The target was ATP-binding domain 1 family member B from Chryseobacterium.

Target sequence: MSAKMFFFTTDDGQFLTEDEALEQGNYQKHIWINNALKKEEIYREHQLWGGVYYLLPEENLTDILLALDTNLNWTIKDNKQLVNGYTIWDCKSYDRLEQASTYSKIVLDADDNEIAIITYDSITHQVKRGLKIYKIGNKPIPWGDPEAVFDEDTDIVFIFGEDGEVDTVHVSDVLFSNDFSYTASQFFRAAGNFFEEMGLSDNEIYYYTHIEPIVPNFK

Starting minibinder sequence: MKKKKKVSKEELKAMVKRGKKLKKDLFLMIFSGGTLPDYKVLLIQLQELKEEFKNVEYDNPDDEYIYISKVEDLIKQVKKIIKEKE

Computed backbone of the complex, before any changes:
Amino acid sequence: MSAKMFFFTTDDGQFLTEDEALEQGNYQKHIWINNALKKEEIYREHQLWGGVYYLLPEENLTDILLALDTNLNWTIKDNKQLVNGYTIWDCKSYDRLEQASTYSKIVLDADDNEIAIITYDSITHQVKRGLKIYKIGNKPIPWGDPEAVFDEDTDIVFIFGEDGEVDTVHVSDVLFSNDFSYTASQFFRAAGNFFEEMGLSDNEIYYYTHIEPIVPNFK
Amino acid sequence: MKKKKKVSKEELKAMVKRGKKLKKDLFLMIFSGGTLPDYKVLLIQLQELKEEFKNVEYDNPDDEYIYISKVEDLIKQVKKIIKEKE
Repeated sequence: MSAKMFFFTTDDGQFLTEDEALEQGNYQKHIWINNALKKEEIYREHQLWGGVYYLLPEENLTDILLALDTNLNWTIKDNKQLVNGYTIWDCKSYDRLEQASTYSKIVLDADDNEIAIITYDSITHQVKRGLKIYKIGNKPIPWGDPEAVFDEDTDIVFIFGEDGEVDTVHVSDVLFSNDFSYTASQFFRAAGNFFEEMGLSDNEIYYYTHIEPIVPNFK
Repeated sequence: MKKKKKVSKEELKAMVKRGKKLKKDLFLMIFSGGTLPDYKVLLIQLQELKEEFKNVEYDNPDDEYIYISKVEDLIKQVKKIIKEKE
């Protein structure tokens, strides 16, 4: 009764036919059950290396981990939430060699881009760190050459410490050659009226300067 | 010894954009706690991109060094993470 579908891609997401994937032996297999992504498997040299499993509320985590192959590493995604058009996943990485598991919440926009990641201490459940990504586009650079603009692919990443405050601001390099990392103080001093020049509303400024809420409440 | 080919400006731009994506993937993966297979896949993607940059005939020979050295820096970071997780 379940509708089960597979499709195959390269690691970069380019579509492969099943015959191409199996012949090459280097591919990802995406498994859909009832029109929902269930599992993603990573294959190399014709061997399964691990992947991602999307856990349903009725499934038992321990049973799933045992079924997935105890010698491989898997990321478990569960507790999918849809809030203001954004998707939130709880993500847990399991190391079968008894390494500590990791726990994070990942926020995706409508295009499935990761725009926020909050990592938690697995014991205390307190925030360990977080990040929020602002895609700046070809807007003017607010410091240095007044005619300079950011590359269209530039991201501004606000990095939060355990206190929920911005600790570091990371700016992507145009040619991926050098990232610039600023303390919060250095960034806001260097950027001047960054938020005003970017045209951010008060709600947007609050979102990027505070770890909560983890989901944008604006469009 | 070297097998070079001319690529269009659009093809080179696409290669650079793929490098930016892989760098962002690494950055986000470190924050989210990626698994060993995730990092191994990323390593392979970076090694493939490095070979692609090595096979391009550049108008400015300094560009070859810049692109390859930046990909090598990412490869070094990923190899370190893989070794720590194994």

Binding was never measured; all structures and outcomes described here are computational predictions.

## Round 1: Asp38Phe

As a result of Asp38Phe, predicted affinity increased. The aspartate, in binder helix 2, had only grazed target Ile42 and Thr75, whereas phenylalanine packed against Ile42, Gly51 and Val52. This nonpolar patch probably suited an aromatic ring better than a carboxylate, which is costly to remove from water. The variant became the parent, the design on which further replacements were made.

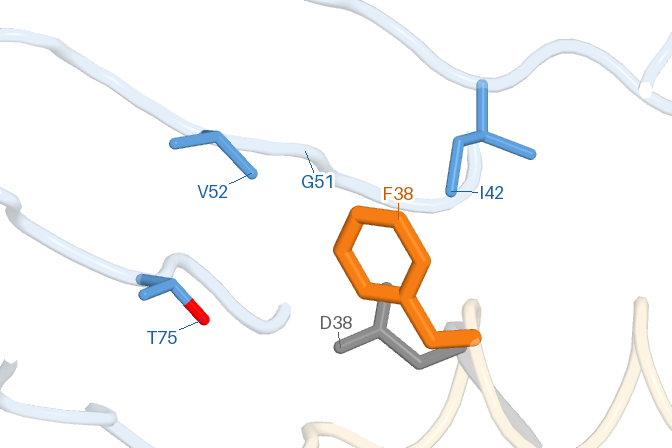
Asp38Phe beside target Ile42, Gly51, Val52 and Thr75, with the old side chain gray, the new one orange and target residues blue. Throughout, dashed lines are the polar contacts of just the one model drawn; the text follows the consensus of the predictions, so the two can differ.

## Round 2: Phe31Met, Thr35His and Pro37Tyr

With Phe31Met, Thr35His and Pro37Tyr introduced, predicted affinity fell sharply. In the parent, Phe31 of helix 1 lay against target Ile117, Arg129, Gly130, Leu131 and Ile159. Loop residue Thr35 met target Asn73 and Ser93, and Pro37 of helix 2 met Trp49, Gly50 and Asn73. The variant could not be placed reliably on the target, leaving no new contacts to interpret, and was dropped.

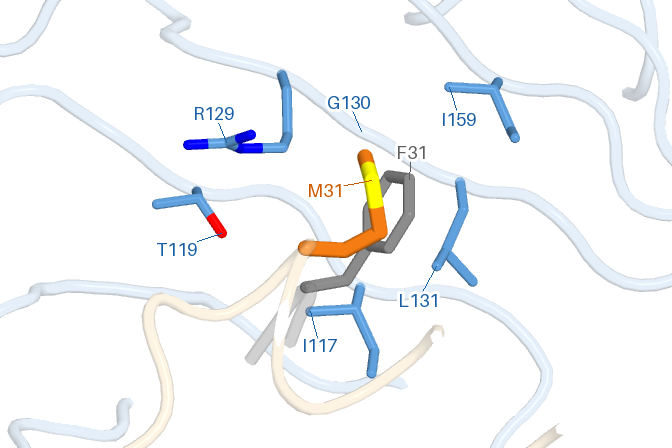
Phe31Met among target Ile117, Arg129, Leu131 and Ile159.

## Round 3: Lys17Asn, Ser32Thr and Phe53Ile

Here Lys17Asn, Ser32Thr and Phe53Ile lowered predicted binding. In helix 1, neutral Asn17 gave up the salt bridge to target Asp153. Thr32 shifted a backbone hydrogen bond from target Ser104 to Thr102 and added contact with Ile106. Neither residue at binder position 53 touched the target consistently. The lost charge pair may have mattered, but its effect was not isolated. The parent was kept.

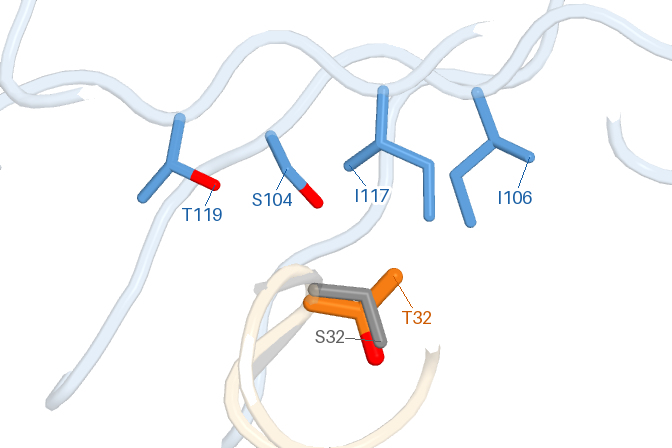
Ser32Thr near target Ser104, Ile106, Ile117 and Thr119.

## Round 4: Val16Gln, Lys23Ile and Ile44Ala

As a result of Val16Gln, Lys23Ile and Ile44Ala, computed affinity increased. In helix 1, Gln16 retained valine's contact with target Phe176, while Ile23 traded a salt bridge to Asp179 for packing against that same ring. In helix 2, the shorter Ala44 largely withdrew from target Arg44. Covering Phe176 may have been worth more than the salt bridge, although no single replacement could be credited. All three were carried forward.

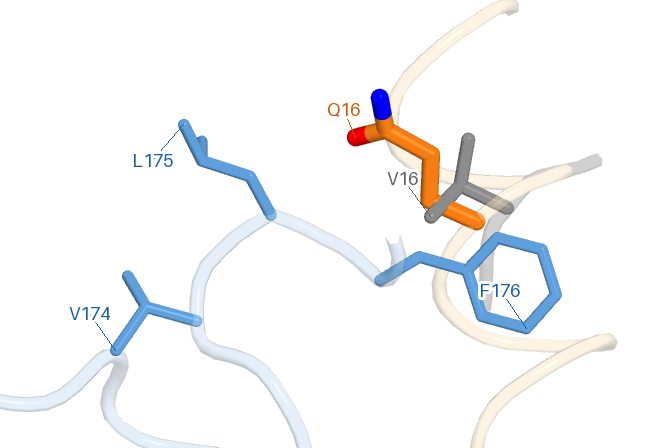
Val16Gln beside target Val174, Leu175 and Phe176.

## Round 5: Gln16Lys, Leu28Phe and Phe31Trp

With Gln16Lys, Leu28Phe and Phe31Trp introduced, expected affinity fell steeply. The parent's Gln16 had rested against target Phe176, and Leu28 and Phe31 had shared target Ile117. Enlarging two side chains a helical turn apart may have crowded the interface, but no dependable bound structure emerged to show this. The parent was retained.

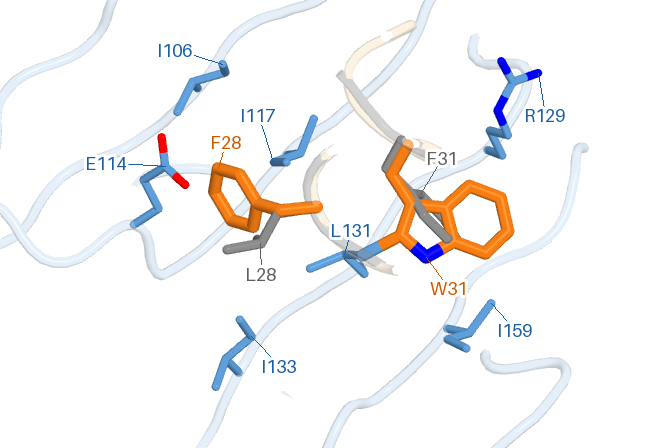
Phe31Trp and Leu28Phe near target Glu114, Ile117, Leu131 and Ile159.

## Round 6: Gly33Ala

Here Gly33Ala kept predicted binding about steady. This loop position hydrogen-bonded to target Ser93 through its backbone, which alanine did too. The added methyl group seemed tolerated, although neighboring contacts lapsed, including the backbone bond from binder Ile30 to target Arg129. Glycine was kept.

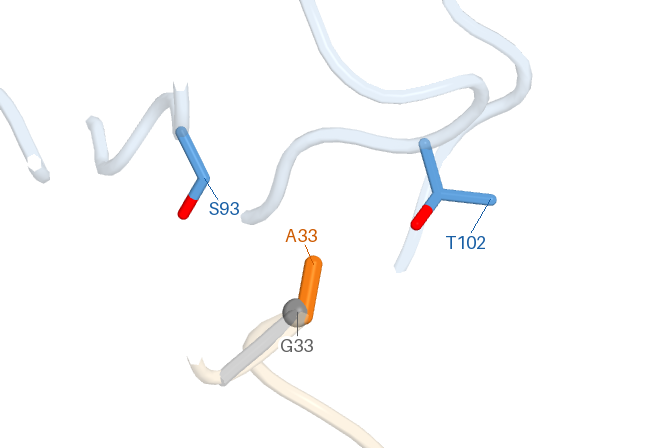
Gly33Ala near target Ser93 and Thr102.

## Round 7: Phe31Met

As a result of Phe31Met alone, predicted affinity decreased greatly. Methionine preserved the backbone hydrogen bond to target Thr119 and most of the packing, but both it and binder Phe27 lost contact with target Ile159. Its flexible chain may have been costlier to hold in place than a ring. The replacement was rejected, and might by itself have accounted for the loss in round 2.

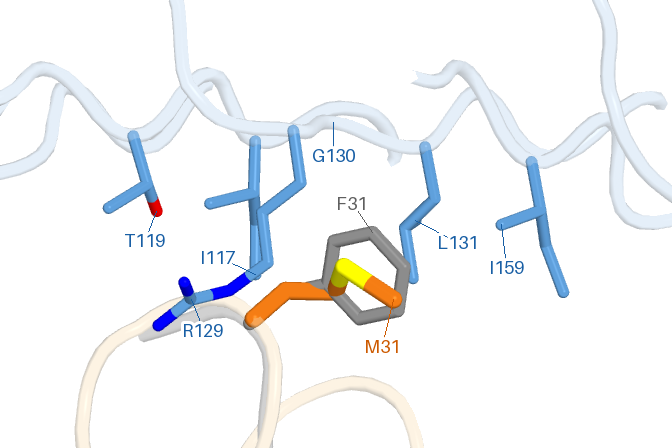
Phe31Met among target Ile117, Thr119, Leu131 and Ile159.

## Round 8: Lys40Met

With Lys40Met introduced, the modelled affinity of the binder rose. Lysine, in helix 2, had lain against target Trp49; methionine reached both Trp49 and Arg44. Nearby, binder Leu36 gained contact with Trp49, and Pro37 with target Gly50. An uncharged side chain probably fitted better than a positive one beside an indole ring and an arginine. This variant became the parent.

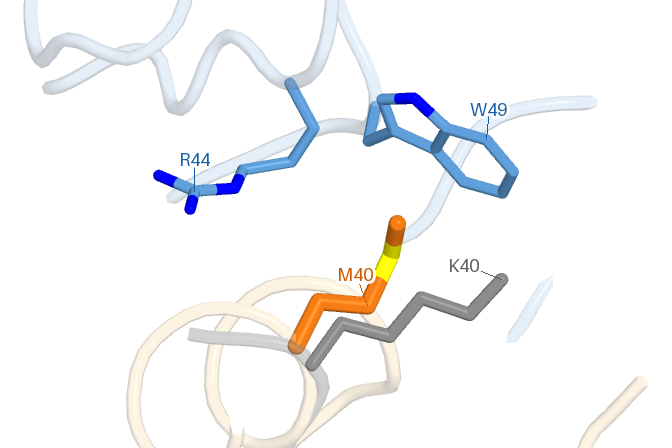
Lys40Met beside target Arg44 and Trp49.

## Round 9: Ile23Tyr, Lys85Ala and Glu86Lys

Here Ile23Tyr, Lys85Ala and Glu86Lys lowered expected binding. Tyr23 formed a hydrogen bond to target His170, which isoleucine had only brushed, and terminal position 86 lost a faint contact with target Arg96. In helix 3, Ala85 surrendered the salt bridge to target Asp95, and binder Thr35 and Leu36 also lost hold of that aspartate. These losses plausibly outweighed the new bond. None of the replacements was kept.

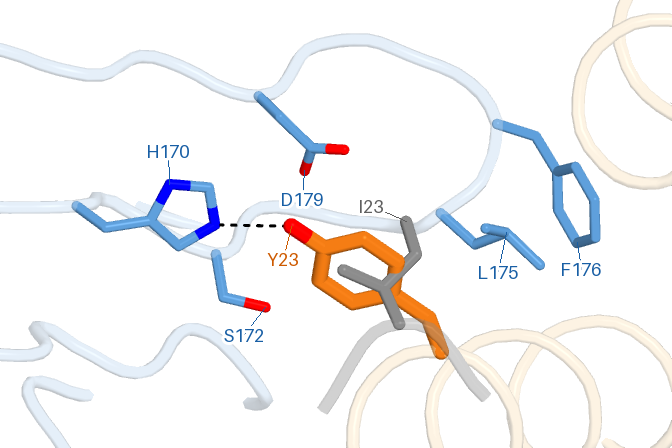
Ile23Tyr near target His170, Phe176 and Asp179.

## Round 10: Phe31Ile

After Phe31Ile, predicted affinity roughly held. Isoleucine retained packing against target Ile117, Arg129, Gly130 and Leu131 and the backbone bond to Thr119. It lost Ile159 just as methionine had, so that contact alone could not explain round 7. The greater stiffness of a branched side chain may have made the difference. The parent kept Phe31.

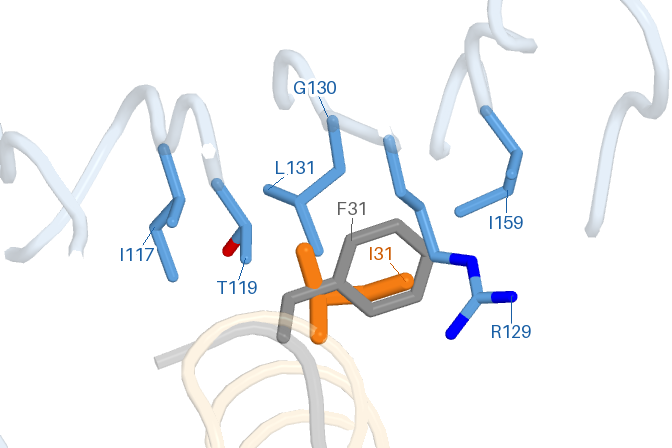
Phe31Ile among target Ile117, Gly130, Leu131 and Ile159.

## Round 11: Phe31Ile, Tyr67Phe and Lys70Asn

With Phe31Ile, Tyr67Phe and Lys70Asn introduced, computed affinity held about steady. Ile31 packed as before and added a backbone hydrogen bond to target Arg129. In helix 3, both replaced positions left target Phe176, and Asn70 instead met Leu175 and hydrogen-bonded to its backbone. Gains and losses may have balanced, and the parent stood.

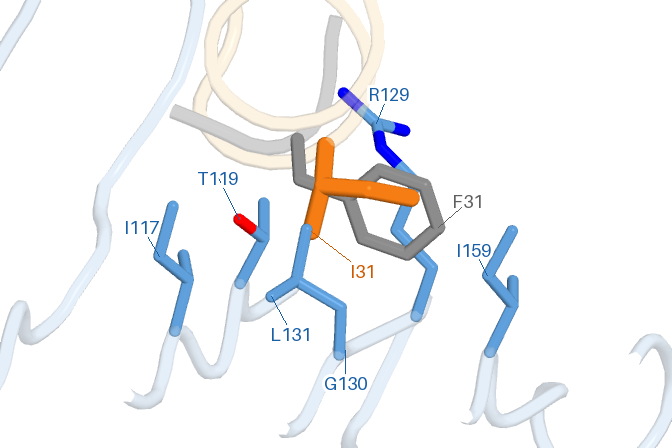
Phe31Ile beside target Ile117, Thr119 and Arg129.

## Round 12: Ala44Pro

Here Ala44Pro lowered modelled binding. Both residues made only glancing contact with target Arg44, so the cause was probably indirect. Proline lacks the amide hydrogen needed within a helix and may have distorted helix 2. Consistent with this, binder Gln45 lost its hydrogen bond to target Asp12, and Pro37 left target Gly50. Alanine was retained.

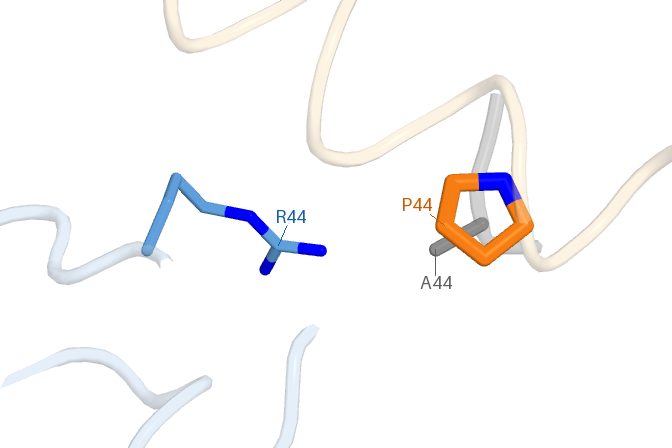
Ala44Pro beside target Arg44.

## Round 13: Thr35Val, Pro37Ala and Val41Met

As a result of Thr35Val, Pro37Ala and Val41Met, predicted affinity decreased. Val35, lacking threonine's hydroxyl, exchanged the polar target residues Ser93 and Asp95 for Trp74. Ala37 no longer reached target Gly50 or Asn73, and Met41 exchanged target Arg44 for Gln28. The fit of the loop and early helix 2 may have loosened, though the individual effects were not separable. The variant was set aside.

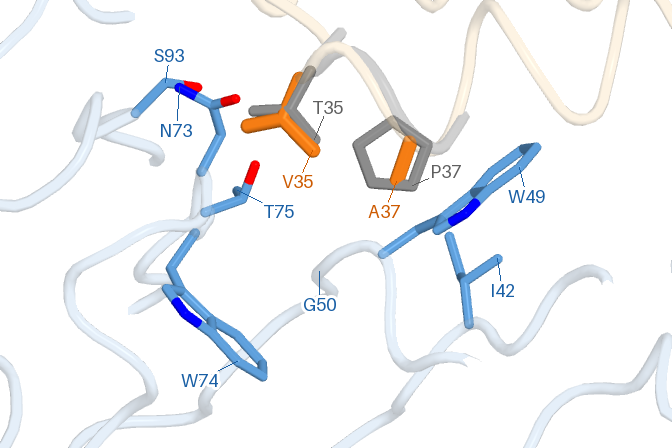
Thr35Val and Pro37Ala near target Trp49, Gly50, Asn73 and Ser93.

## Round 14: Lys17Met, Phe31Tyr and Glu86Lys

With Lys17Met, Phe31Tyr and Glu86Lys introduced, expected affinity changed little. Tyr31 kept contact with target Thr119, Arg129, Leu131 and Ile159 but left Ile117 and Gly130, and Lys86 scarcely reached the target. Met17 still touched target Asp153 without a salt bridge, suggesting that the charge pair lost in round 3 was not essential. The parent was unchanged.

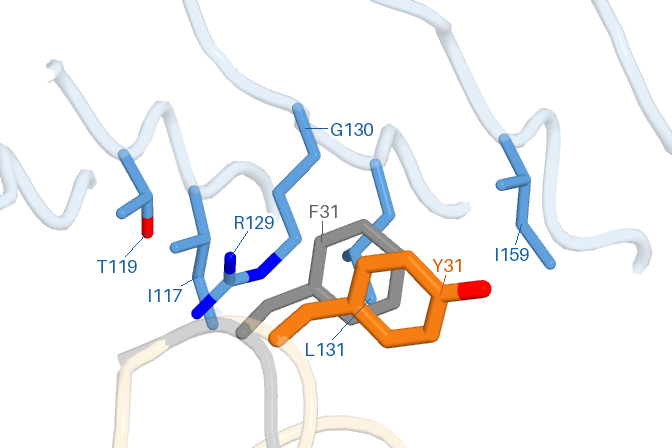
Phe31Tyr among target Thr119, Arg129, Leu131 and Ile159.

## Round 15: Phe27Leu

Here Phe27Leu kept predicted binding about level. In helix 1, leucine stayed against target His170 and exchanged Ile159 for Val157. One nonpolar contact apparently substituted for another, with no need for a ring. The replacement was not adopted.

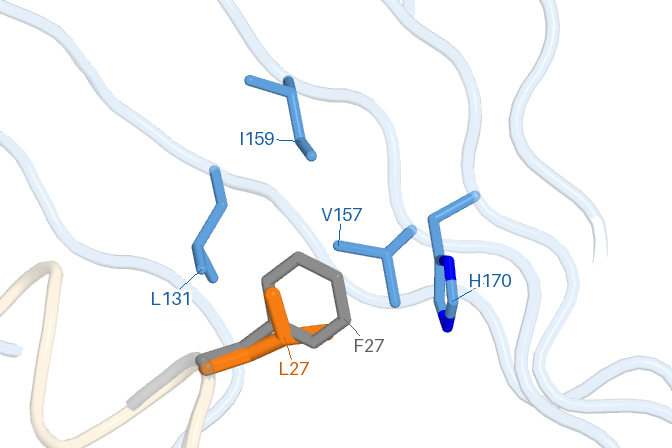
Phe27Leu near target Leu131, Val157, Ile159 and His170.

## Round 16: Phe27Leu, Phe31Ile and Lys70Asn

After Phe27Leu, Phe31Ile and Lys70Asn were combined, computed affinity roughly held. Leu27 and Ile31 packed as they had separately, and Asn70 maintained lysine's contact with target Phe176. Neither helix 1 replacement reached target Ile159, which again appeared dispensable. The parent was kept.

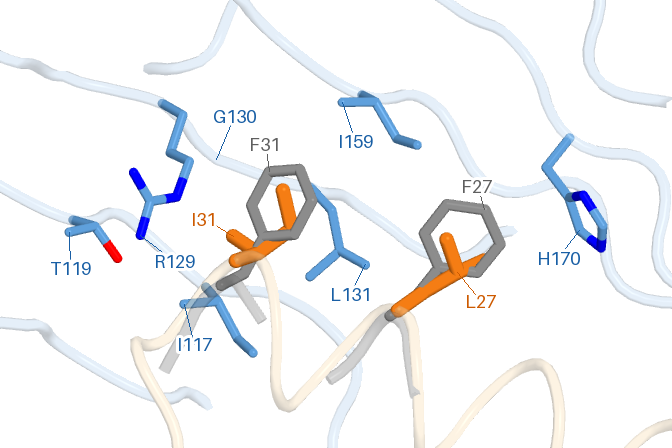
Phe31Ile and Phe27Leu among target Ile117, Leu131, Ile159 and His170.

## The resulting design

The best design arose in round 8 and carried Val16Gln, Lys23Ile, Asp38Phe, Lys40Met and Ile44Ala. Its interface was modelled with confidence, and its predicted binding was far better than that of the starting design.

Final sequence: MKKKKKVSKEELKAMQKRGKKLIKDLFLMIFSGGTLPFYMVLLAQLQELKEEFKNVEYDNPDDEYIYISKVEDLIKQVKKIIKEKE

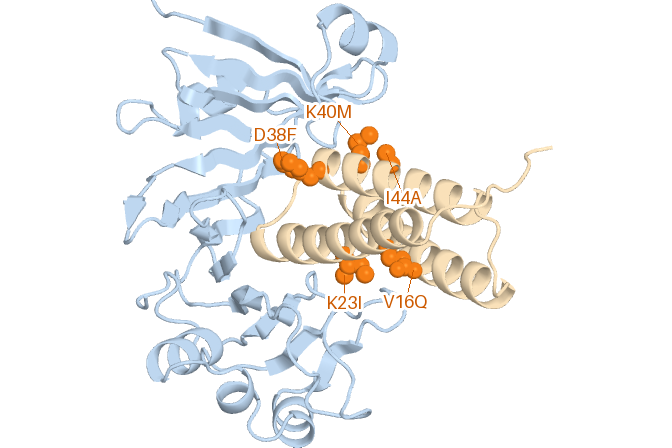
The final complex, with the target pale blue, the binder pale orange and side chains that differ from the start as orange spheres.

The predictions favored a binder that covered two largely nonpolar patches on the target's strands. Binder positions 27, 28 and 31 covered the region around target Ile117, Leu131 and His170. Position 27 accepted phenylalanine or leucine, and position 31 a ring or branched chain: phenylalanine, isoleucine or, in combination, tyrosine. Around target Ile42, Trp49 and Val52, the predictions preferred hydrophobic Phe38 and Met40 to charged residues, alongside Thr35 and Pro37. The best design also packed helix 3 against target Phe176 and paired lysines 17, 20, 24 and 85 with target aspartates.

The predictions argued against methionine at binder position 31 and proline at 44. On the less direct evidence of combined replacements, they also disfavored enlarging positions 28 and 31 together, altering Thr35 and Pro37, and giving up the contacts with target Asp95.